Design review of a minibinder against a Penicillium YjgF family protein

The target was a Penicillium protein of the YjgF/Yer057p/UK114 family, and the site combined a stretch of loop with a neighbouring helical surface.

Target sequence: MTQSMSEPEHPPEHPPPDYHSIPPRRPPIECIRTSAAPEPPSRSSQAFKVNGTIYVAAQIAAAPRVGFFIGPPAVTAERIFLNIEAILKAAGSSLDRIVKTTVYLTDCAHGVPEFEAVYKRRLPFAPPRTTVLVSKMNTPDIQMEVIALE

Starting minibinder, 74 residues: GFDLTKPLTVEQLKEALEEGVREAISDEDMKDPGKVIDAVAVVGSKMYDKIPDPKMKKDFVDVILNAVEELRKQ

Predicted complex (target, then binder):
């Protein structure tokens, strides 16, 4: 430990250097990337991992190498979860390590009941969730982002 | 091929999906479960759109989802 001379093997008569006055830390940021999830939009990443916490960009019903597709609501909902799961796996994590979700819906989102059924099945432990109505987005009616722990 | 406008059994729907996936991706990509999952979802969704019968549409969604789940377990 670079805790320095707390290590003099001798019992100090005075406190060792003040380990409790730790300078600010700059933990490394790990960029998570996997070909098992869609390429992120330009100027973005699939996820960052820092201090064992993983921040996953919002995922849509898009398949790797193909991009966004229109399909049965249960299939597109499952695709969103497959994308998140792939990104978390690449980060050394899993769906059951999710501690926060944010779900973005348009006013007229198609497939919300099917999405909610998939959501309940995939996240049965019910992590804290925020749901946000948005006016419009370029492609999808439903997006989800998550924060997870390793 | 299969005629999606005619009544098909669940087994025939499964065979139709498998055929469609094989036509959509290379033999090499068929060896990669992740790429097969992608194709199942995309090809299956296009085929779903062509099915007129609502009951057959529902059966086909289950066929797609079961195929994805089986591939995930590999």
């Amino acid at each position: 430990m670079t805790q320095s001379m707390s290590e003099p093997e001798h019992p100090p008569e005075h406190p060792p250097p003040d380990y409790h006055s730790i300078p600010p830390r700059r933990p490394p940021i790990e960029c998570i990337r996997t070909s098992a999830a869609p390429e992120p939009p330009s100027r973005s990443s699939q996820a960052f991992k820092v201090n064992g916490t993983i921040y996953v960009a919002a995922q849509i019903a898009a398949a790797p190498r193909v991009g966004f597709f229109i399909g049965p609501p249960a299939v597109t909902a499952e695709r969103i979860f497959l994308n998140i799961e792939a990104i978390l796996k690449a980060a050394g994590s899993s769906l059951d390590r999710i501690v926060k979700t944010t779900v973005y819906l348009t006013d007229c989102a198609h497939g919300v009941p099917e999405f909610e059924a998939v959501y309940k099945r995939r996240l049965p432990f019910a992590p804290p969730r925020t749901t946000v109505l948005v006016s419009k987005m370029n492609t999808p009616d439903i997006q989800m982002e998550v924060i997870a722990l390793e | 091929g299969f005629d999606l406008t005619k009544p098909l059994t669940v087994e025939q729907l499964k065979e139709a999906l498998e055929e469609g996936v094989r036509e959509a991706i290379s033999d090499e990509d068929m060896k990669d479960p992740g790429k097969v999952i992608d194709a199942v979802a995309v090809v299956g969704s296009k085929m779903y759109d062509k099915i007129p019968d609502p009951k057959m549409k529902k059966d086909f969604v289950d066929v797609i989802l079961n195929a994805v789940e089986e591939l995930r377990k590999q």

The target's loop contributed Ala63, Arg65, Val66, Phe69, Ile70, Gly71 and Pro72 to the site, and its helices contributed Ala74, Val75, Glu78, Arg79, Leu82, Glu85 and Arg122. At the start, the binder's second helix lay mainly along the loop, while its third helix mainly faced the helical surface. All structures were models, and calculation, not experiment, decided whether a change strengthened binding, weakened it or left it alone. Each round was built on and compared with the best design so far, the incumbent.

In the first round, Tyr48Met made predicted binding weaker. The tyrosine, on the binder's second helix, had rested against target Pro72, and the variant could not be placed reliably on the target. Aromatic rings pack well on proline, so a flexible methionine may have been a poorer partner.

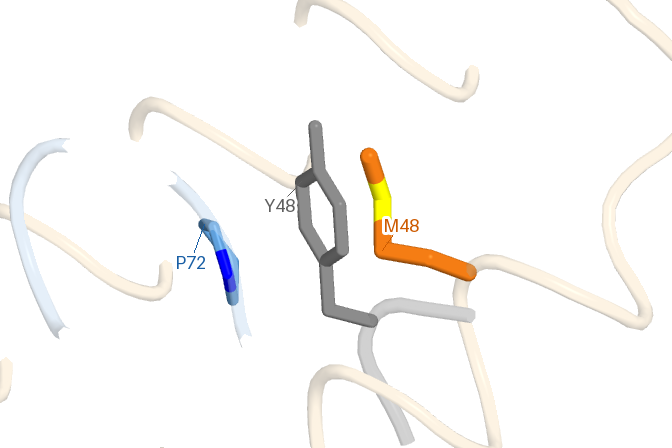
Tyr48Met beside target Pro72, with the old side chain in gray, the new one in orange and the target in blue. Throughout, dashed lines are the polar contacts of just the one model drawn; a bond that most other predictions lack is treated as absent in the text.

Round two tried Leu65Trp, which was disfavored by the calculation. This third-helix leucine had packed against target Ala74, Val75 and Glu78. The much larger indole may not have fitted there, although the model was too uncertain to show it.

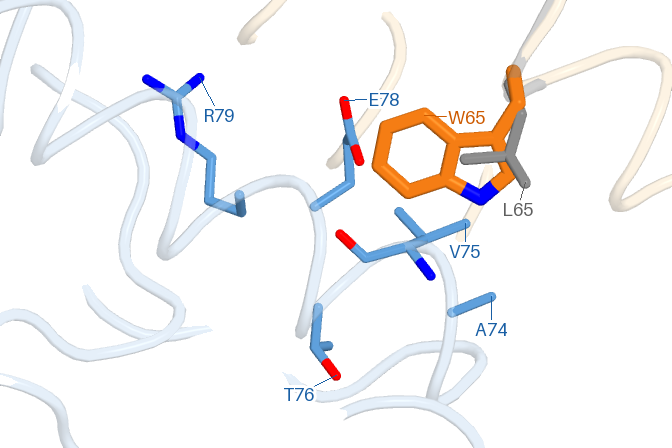
Leu65Trp, laid onto the incumbent's pose, with target Ala74, Val75, Thr76, Glu78 and Arg79.

With Glu69Arg in round three, predicted affinity decreased. The glutamate, on the third helix, had formed a salt bridge with target Arg122 while lying near the like-charged target Glu78. No dependable pose emerged, but reversing the charge presumably cost the attraction to Arg122.

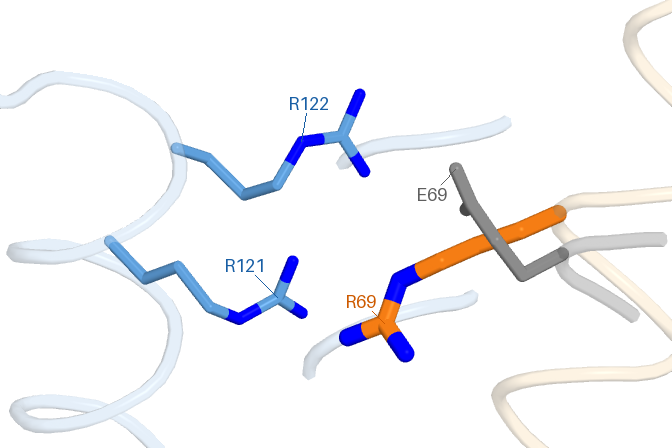
Glu69Arg near target Arg121 and Arg122.

Round four combined Asp38Glu and Ser45Ala on the second helix, and the pair was predicted to be harmful. The aspartate had touched target Ala63 and Pro64 and formed salt bridges with target Arg65 and Arg79, while the serine had met target Phe69. With two substitutions and an uncertain placement, neither could be singled out.

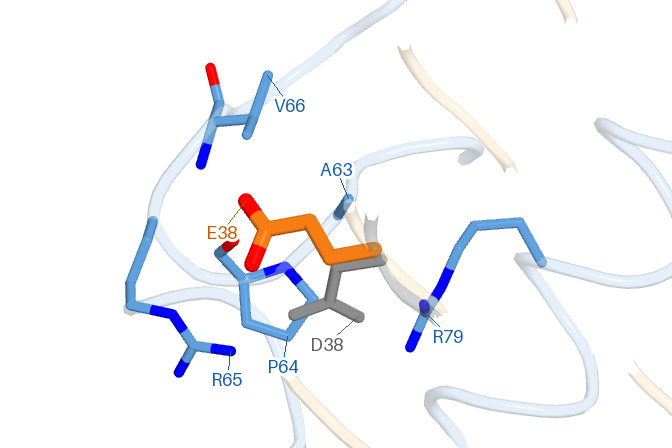
Asp38Glu, overlaid on the incumbent's pose, with target Ala63, Pro64, Arg65, Val66 and Arg79.

Ile64Glu, in round five, was predicted to be damaging. The third-helix isoleucine had made a hydrophobic contact with target Val75. The new contacts were unresolved, but a carboxylate would be expected to gain little from a valine in return for shedding water.

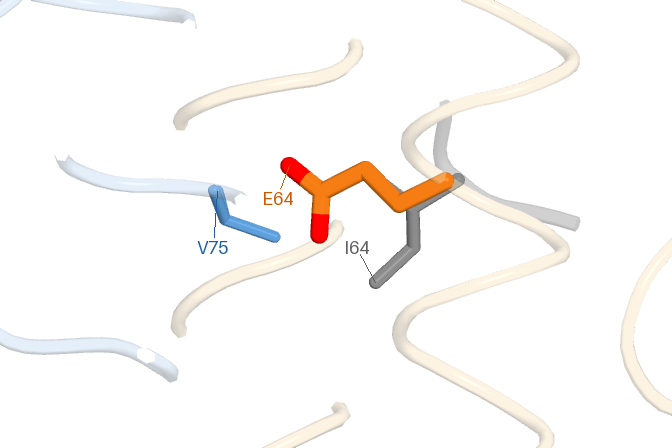
Ile64Glu beside target Val75.

In round six, Ser45Met lowered predicted affinity. The small serine had sat against target Phe69, and the variant found no convincing orientation. Limited room along the target's loop was one possible explanation.

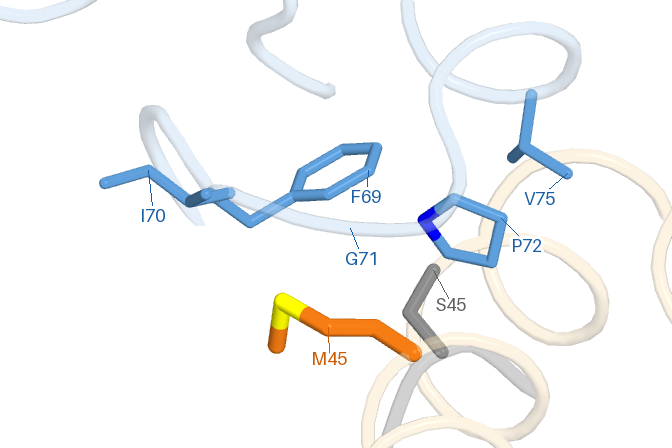
Ser45Met with target Phe69, Ile70, Gly71, Pro72 and Val75.

Round seven introduced Arg72Gln, and predicted binding was weaker. This third-helix arginine had lain on target Leu82 and paired with target Glu85, despite the nearby positive charge of target Arg122. The variant's placement was uncertain, but the packing and salt bridge seemed to have been worth more than relief from that repulsion.

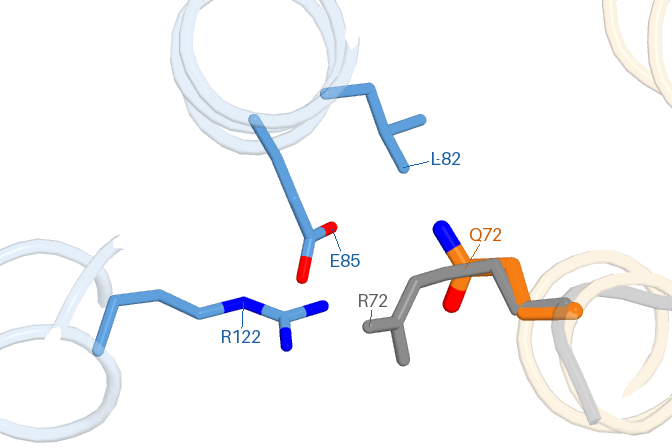
Arg72Gln, superimposed on the incumbent's pose, with target Leu82, Glu85 and Arg122.

Ile64Val and Arg72Ala came together in round eight and were disfavored by the calculation. Both shortened side chains, one facing target Val75 and the other target Leu82 and Glu85. Lost contact was a plausible cause, though there was no trustworthy complex and the two effects could not be separated.

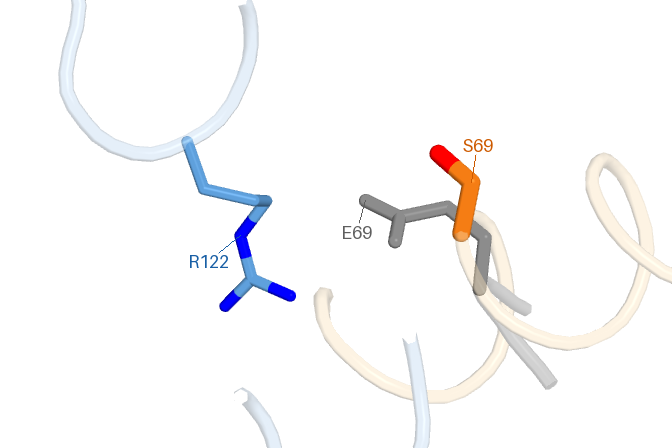
Arg72Ala, laid onto the incumbent's pose, with target Leu82, Glu85 and Arg122.

Round nine tested Glu69Ser, which was predicted to be harmful. Serine could not keep the salt bridge to target Arg122, and the binding mode was left undefined. As both replacements at this position gave up the negative charge, that charge probably helped the starting design, even close to target Glu78.

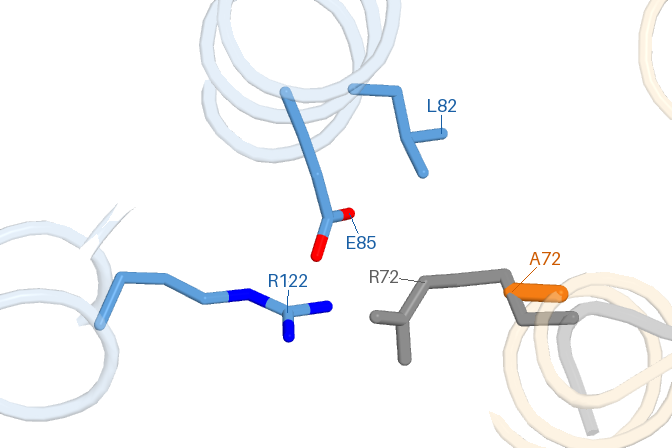
Glu69Ser near target Arg122.

Leu65Arg, in round ten, decreased predicted affinity. It put a long, charged side chain where leucine had covered target Ala74, Val75 and Glu78, and gave no reliable pose in which to look for pairing with that glutamate. Together with the tryptophan result, this suggested a preference for a medium-sized hydrophobic residue.

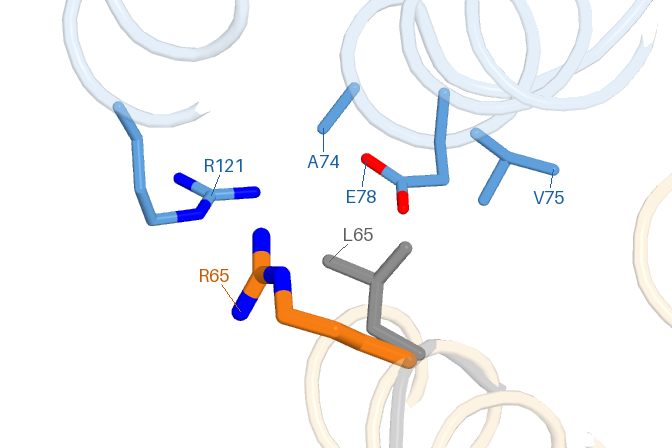
Leu65Arg, overlaid on the incumbent's pose, with target Ala74, Val75, Glu78 and Arg121.

Round eleven tried Lys35Ile, and predicted binding was far stronger. On the second helix, both the old lysine and the new isoleucine packed against target Arg65. The likely benefit was keeping that contact without bringing a positive charge up to the arginine, although the contacts alone did not explain the size of the gain. This variant replaced the starting design as the incumbent.

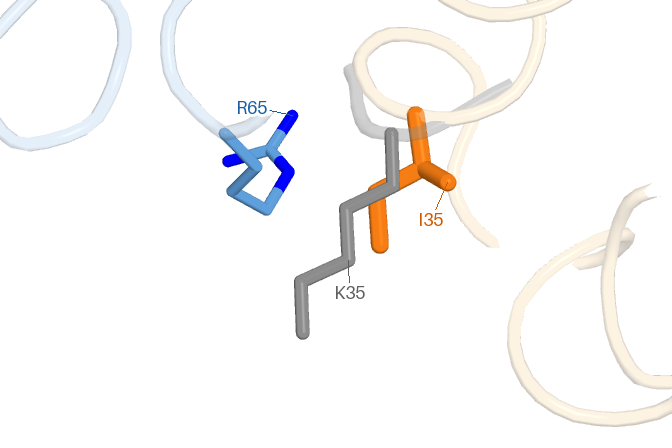
Lys35Ile beside target Arg65.

In round twelve, Ile37Trp with Asp38Tyr was predicted to be severely damaging. The isoleucine had only grazed target Arg79 and Leu82, whereas the aspartate had touched target Ala63 and paired with target Arg65 and Arg79. Two bulky rings may have crowded the surface while sacrificing the salt bridges, but the variant had no credible placement and neither substitution was tested alone.

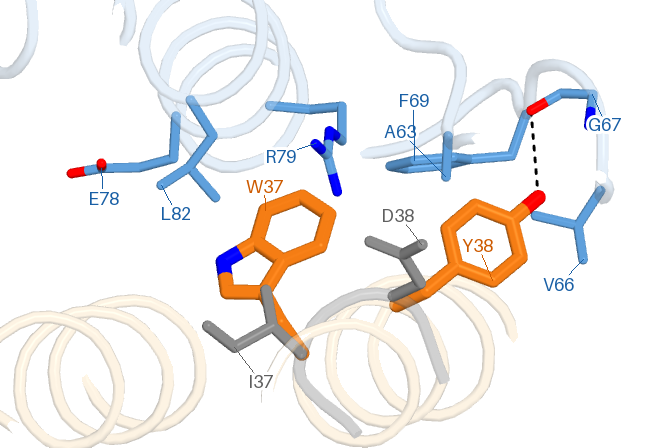
Ile37Trp and Asp38Tyr with target residues including Ala63, Val66, Phe69, Arg79 and Leu82.

Val61Thr, in round thirteen, was disfavored by the calculation. The threonine still met target Pro72 from the third helix, as the valine had. Since the two are similar in shape, the cost probably came from placing a hydroxyl at a nonpolar contact.

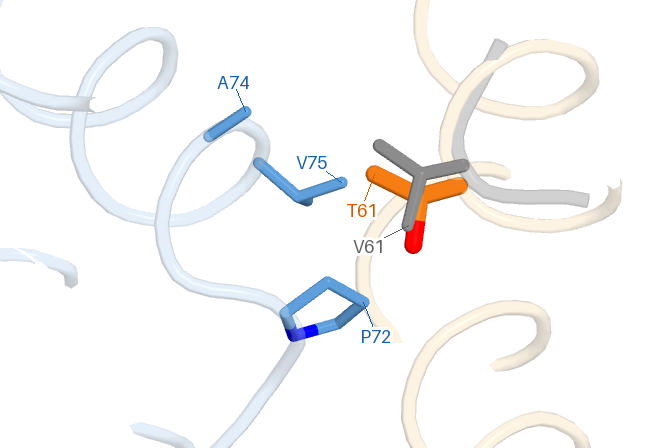
Val61Thr with target Pro72, Ala74 and Val75.

Round fourteen paired Ile35Trp with Arg72Trp, and predicted affinity decreased. Binder Trp35 stayed against target Arg65. Binder Trp72 lay on target Leu82, Glu85 and Ala86, with a hydrogen bond to Glu85 in place of the salt bridge, and no longer reached target Arg122. Elsewhere, binder Asp38 gained a hydrogen bond to the backbone of target Arg65, while binder Glu69 lost both its bridge to target Arg122 and its proximity to target Glu78. The new contacts apparently did not repay the lost ones, though either tryptophan could have been responsible.

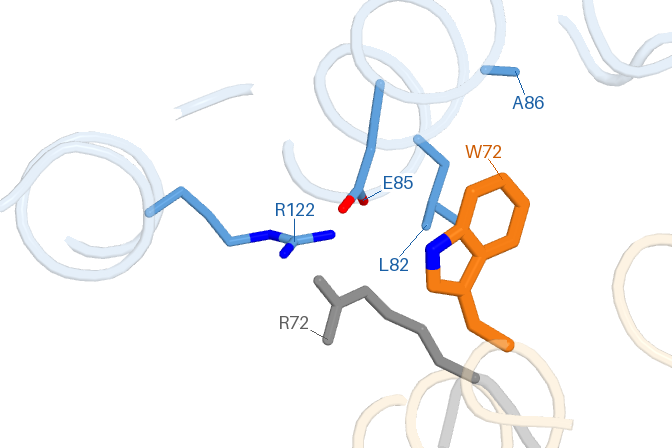
Arg72Trp with target Leu82, Glu85, Ala86 and Arg122.

Round fifteen combined Asp38Gly and Tyr48Phe, which were favored by the calculation and carried forward. The phenylalanine kept an aromatic ring on target Pro72. The glycine gave up the salt bridges to target Arg65 and Arg79 and only brushed target Ala63, Val66 and Arg79, but Asp29, in a binder loop, now paired with target Arg65. Binder Glu69 again lost its bridge to target Arg122 and its closeness to target Glu78. Removing a side chain may have let the binder settle differently, but the gain could be credited only to the pair.

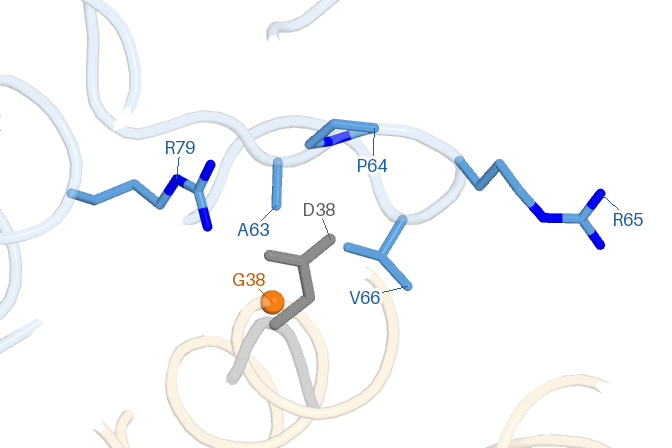
Asp38Gly with target Ala63, Pro64, Arg65, Val66 and Arg79.

Ala41Met, in round sixteen, was predicted to be advantageous and joined the incumbent. The second-helix alanine had reached only target Phe69, whereas methionine also packed against target Val75, Glu78, Arg79 and Leu82. Its long, flexible side chain appeared to fill the space between the target's loop and helix, outweighing the loss of contact between binder Leu65 and target Ala74.

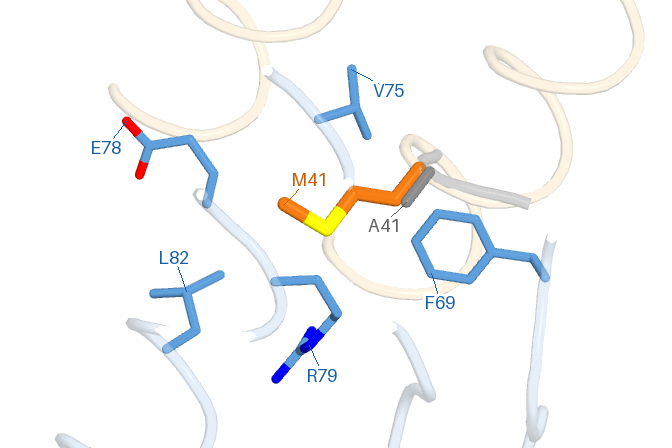
Ala41Met with target Phe69, Val75, Glu78, Arg79 and Leu82.

In round seventeen, Met41Val made predicted binding far weaker, so the methionine stayed. Valine retained contact with target Phe69, Val75 and Arg79 but fell short of Glu78 and Leu82, while binder Leu65 regained target Ala74. Reach seemed to matter here, and valine's branching near the backbone may also have suited the helix less well.

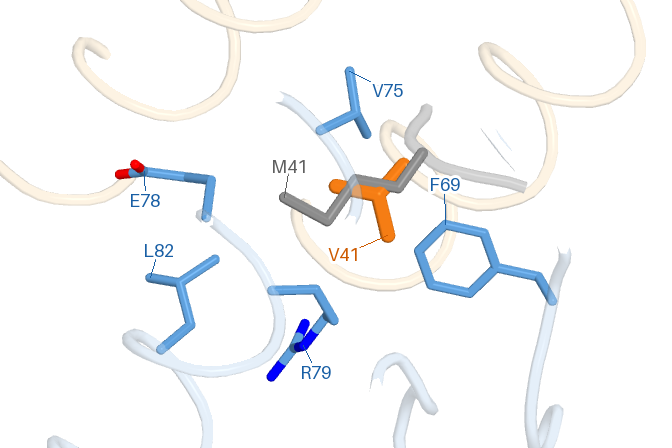
Met41Val with target Phe69, Val75, Glu78, Arg79 and Leu82.

The best design was therefore the one from round sixteen, carrying Lys35Ile, Asp38Gly, Ala41Met and Tyr48Phe. Its predicted binding was far stronger than that of the starting design, and its interface was modelled with confidence.

Final sequence: GFDLTKPLTVEQLKEALEEGVREAISDEDMKDPGIVIGAVMVVGSKMFDKIPDPKMKKDFVDVILNAVEELRKQ

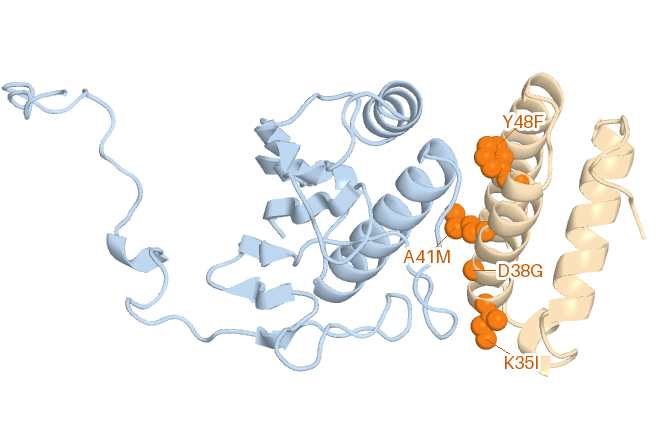
The whole final complex, with the target in pale blue, the binder in pale orange and the side chains that differ from the start as orange spheres.

Overall, the predictions favored a hydrophobic centre flanked by complementary charges. On the binder's second helix, that meant nonpolar Ile35 against target Arg65, long Met41 reaching from target Phe69 to Leu82, and an aromatic residue at position 48 on target Pro72. Binder Val42 covered target Val66 and Phe69, and the small Ser45 also met that ring. On the third helix, the preference was for aliphatic Val61, Ile64 and Leu65 over the patch around target Pro72 and Val75. Salt bridges joined binder Asp29 to target Arg65 and binder Arg72 to target Glu85, while those of binder Asp38 and Glu69 were dispensable in the final design. Glycine at position 38 was supported only in combination with Phe48.

The choices the predictions argued against were lysine at binder position 35, a short side chain at 41, methionine at 45 or 48, polar or charged residues at 61, 64 and 65, and tryptophan at 65. They also disfavored large rings at 37 and 38 together, both replacements of Glu69 in the starting design, and every variant that gave up Arg72.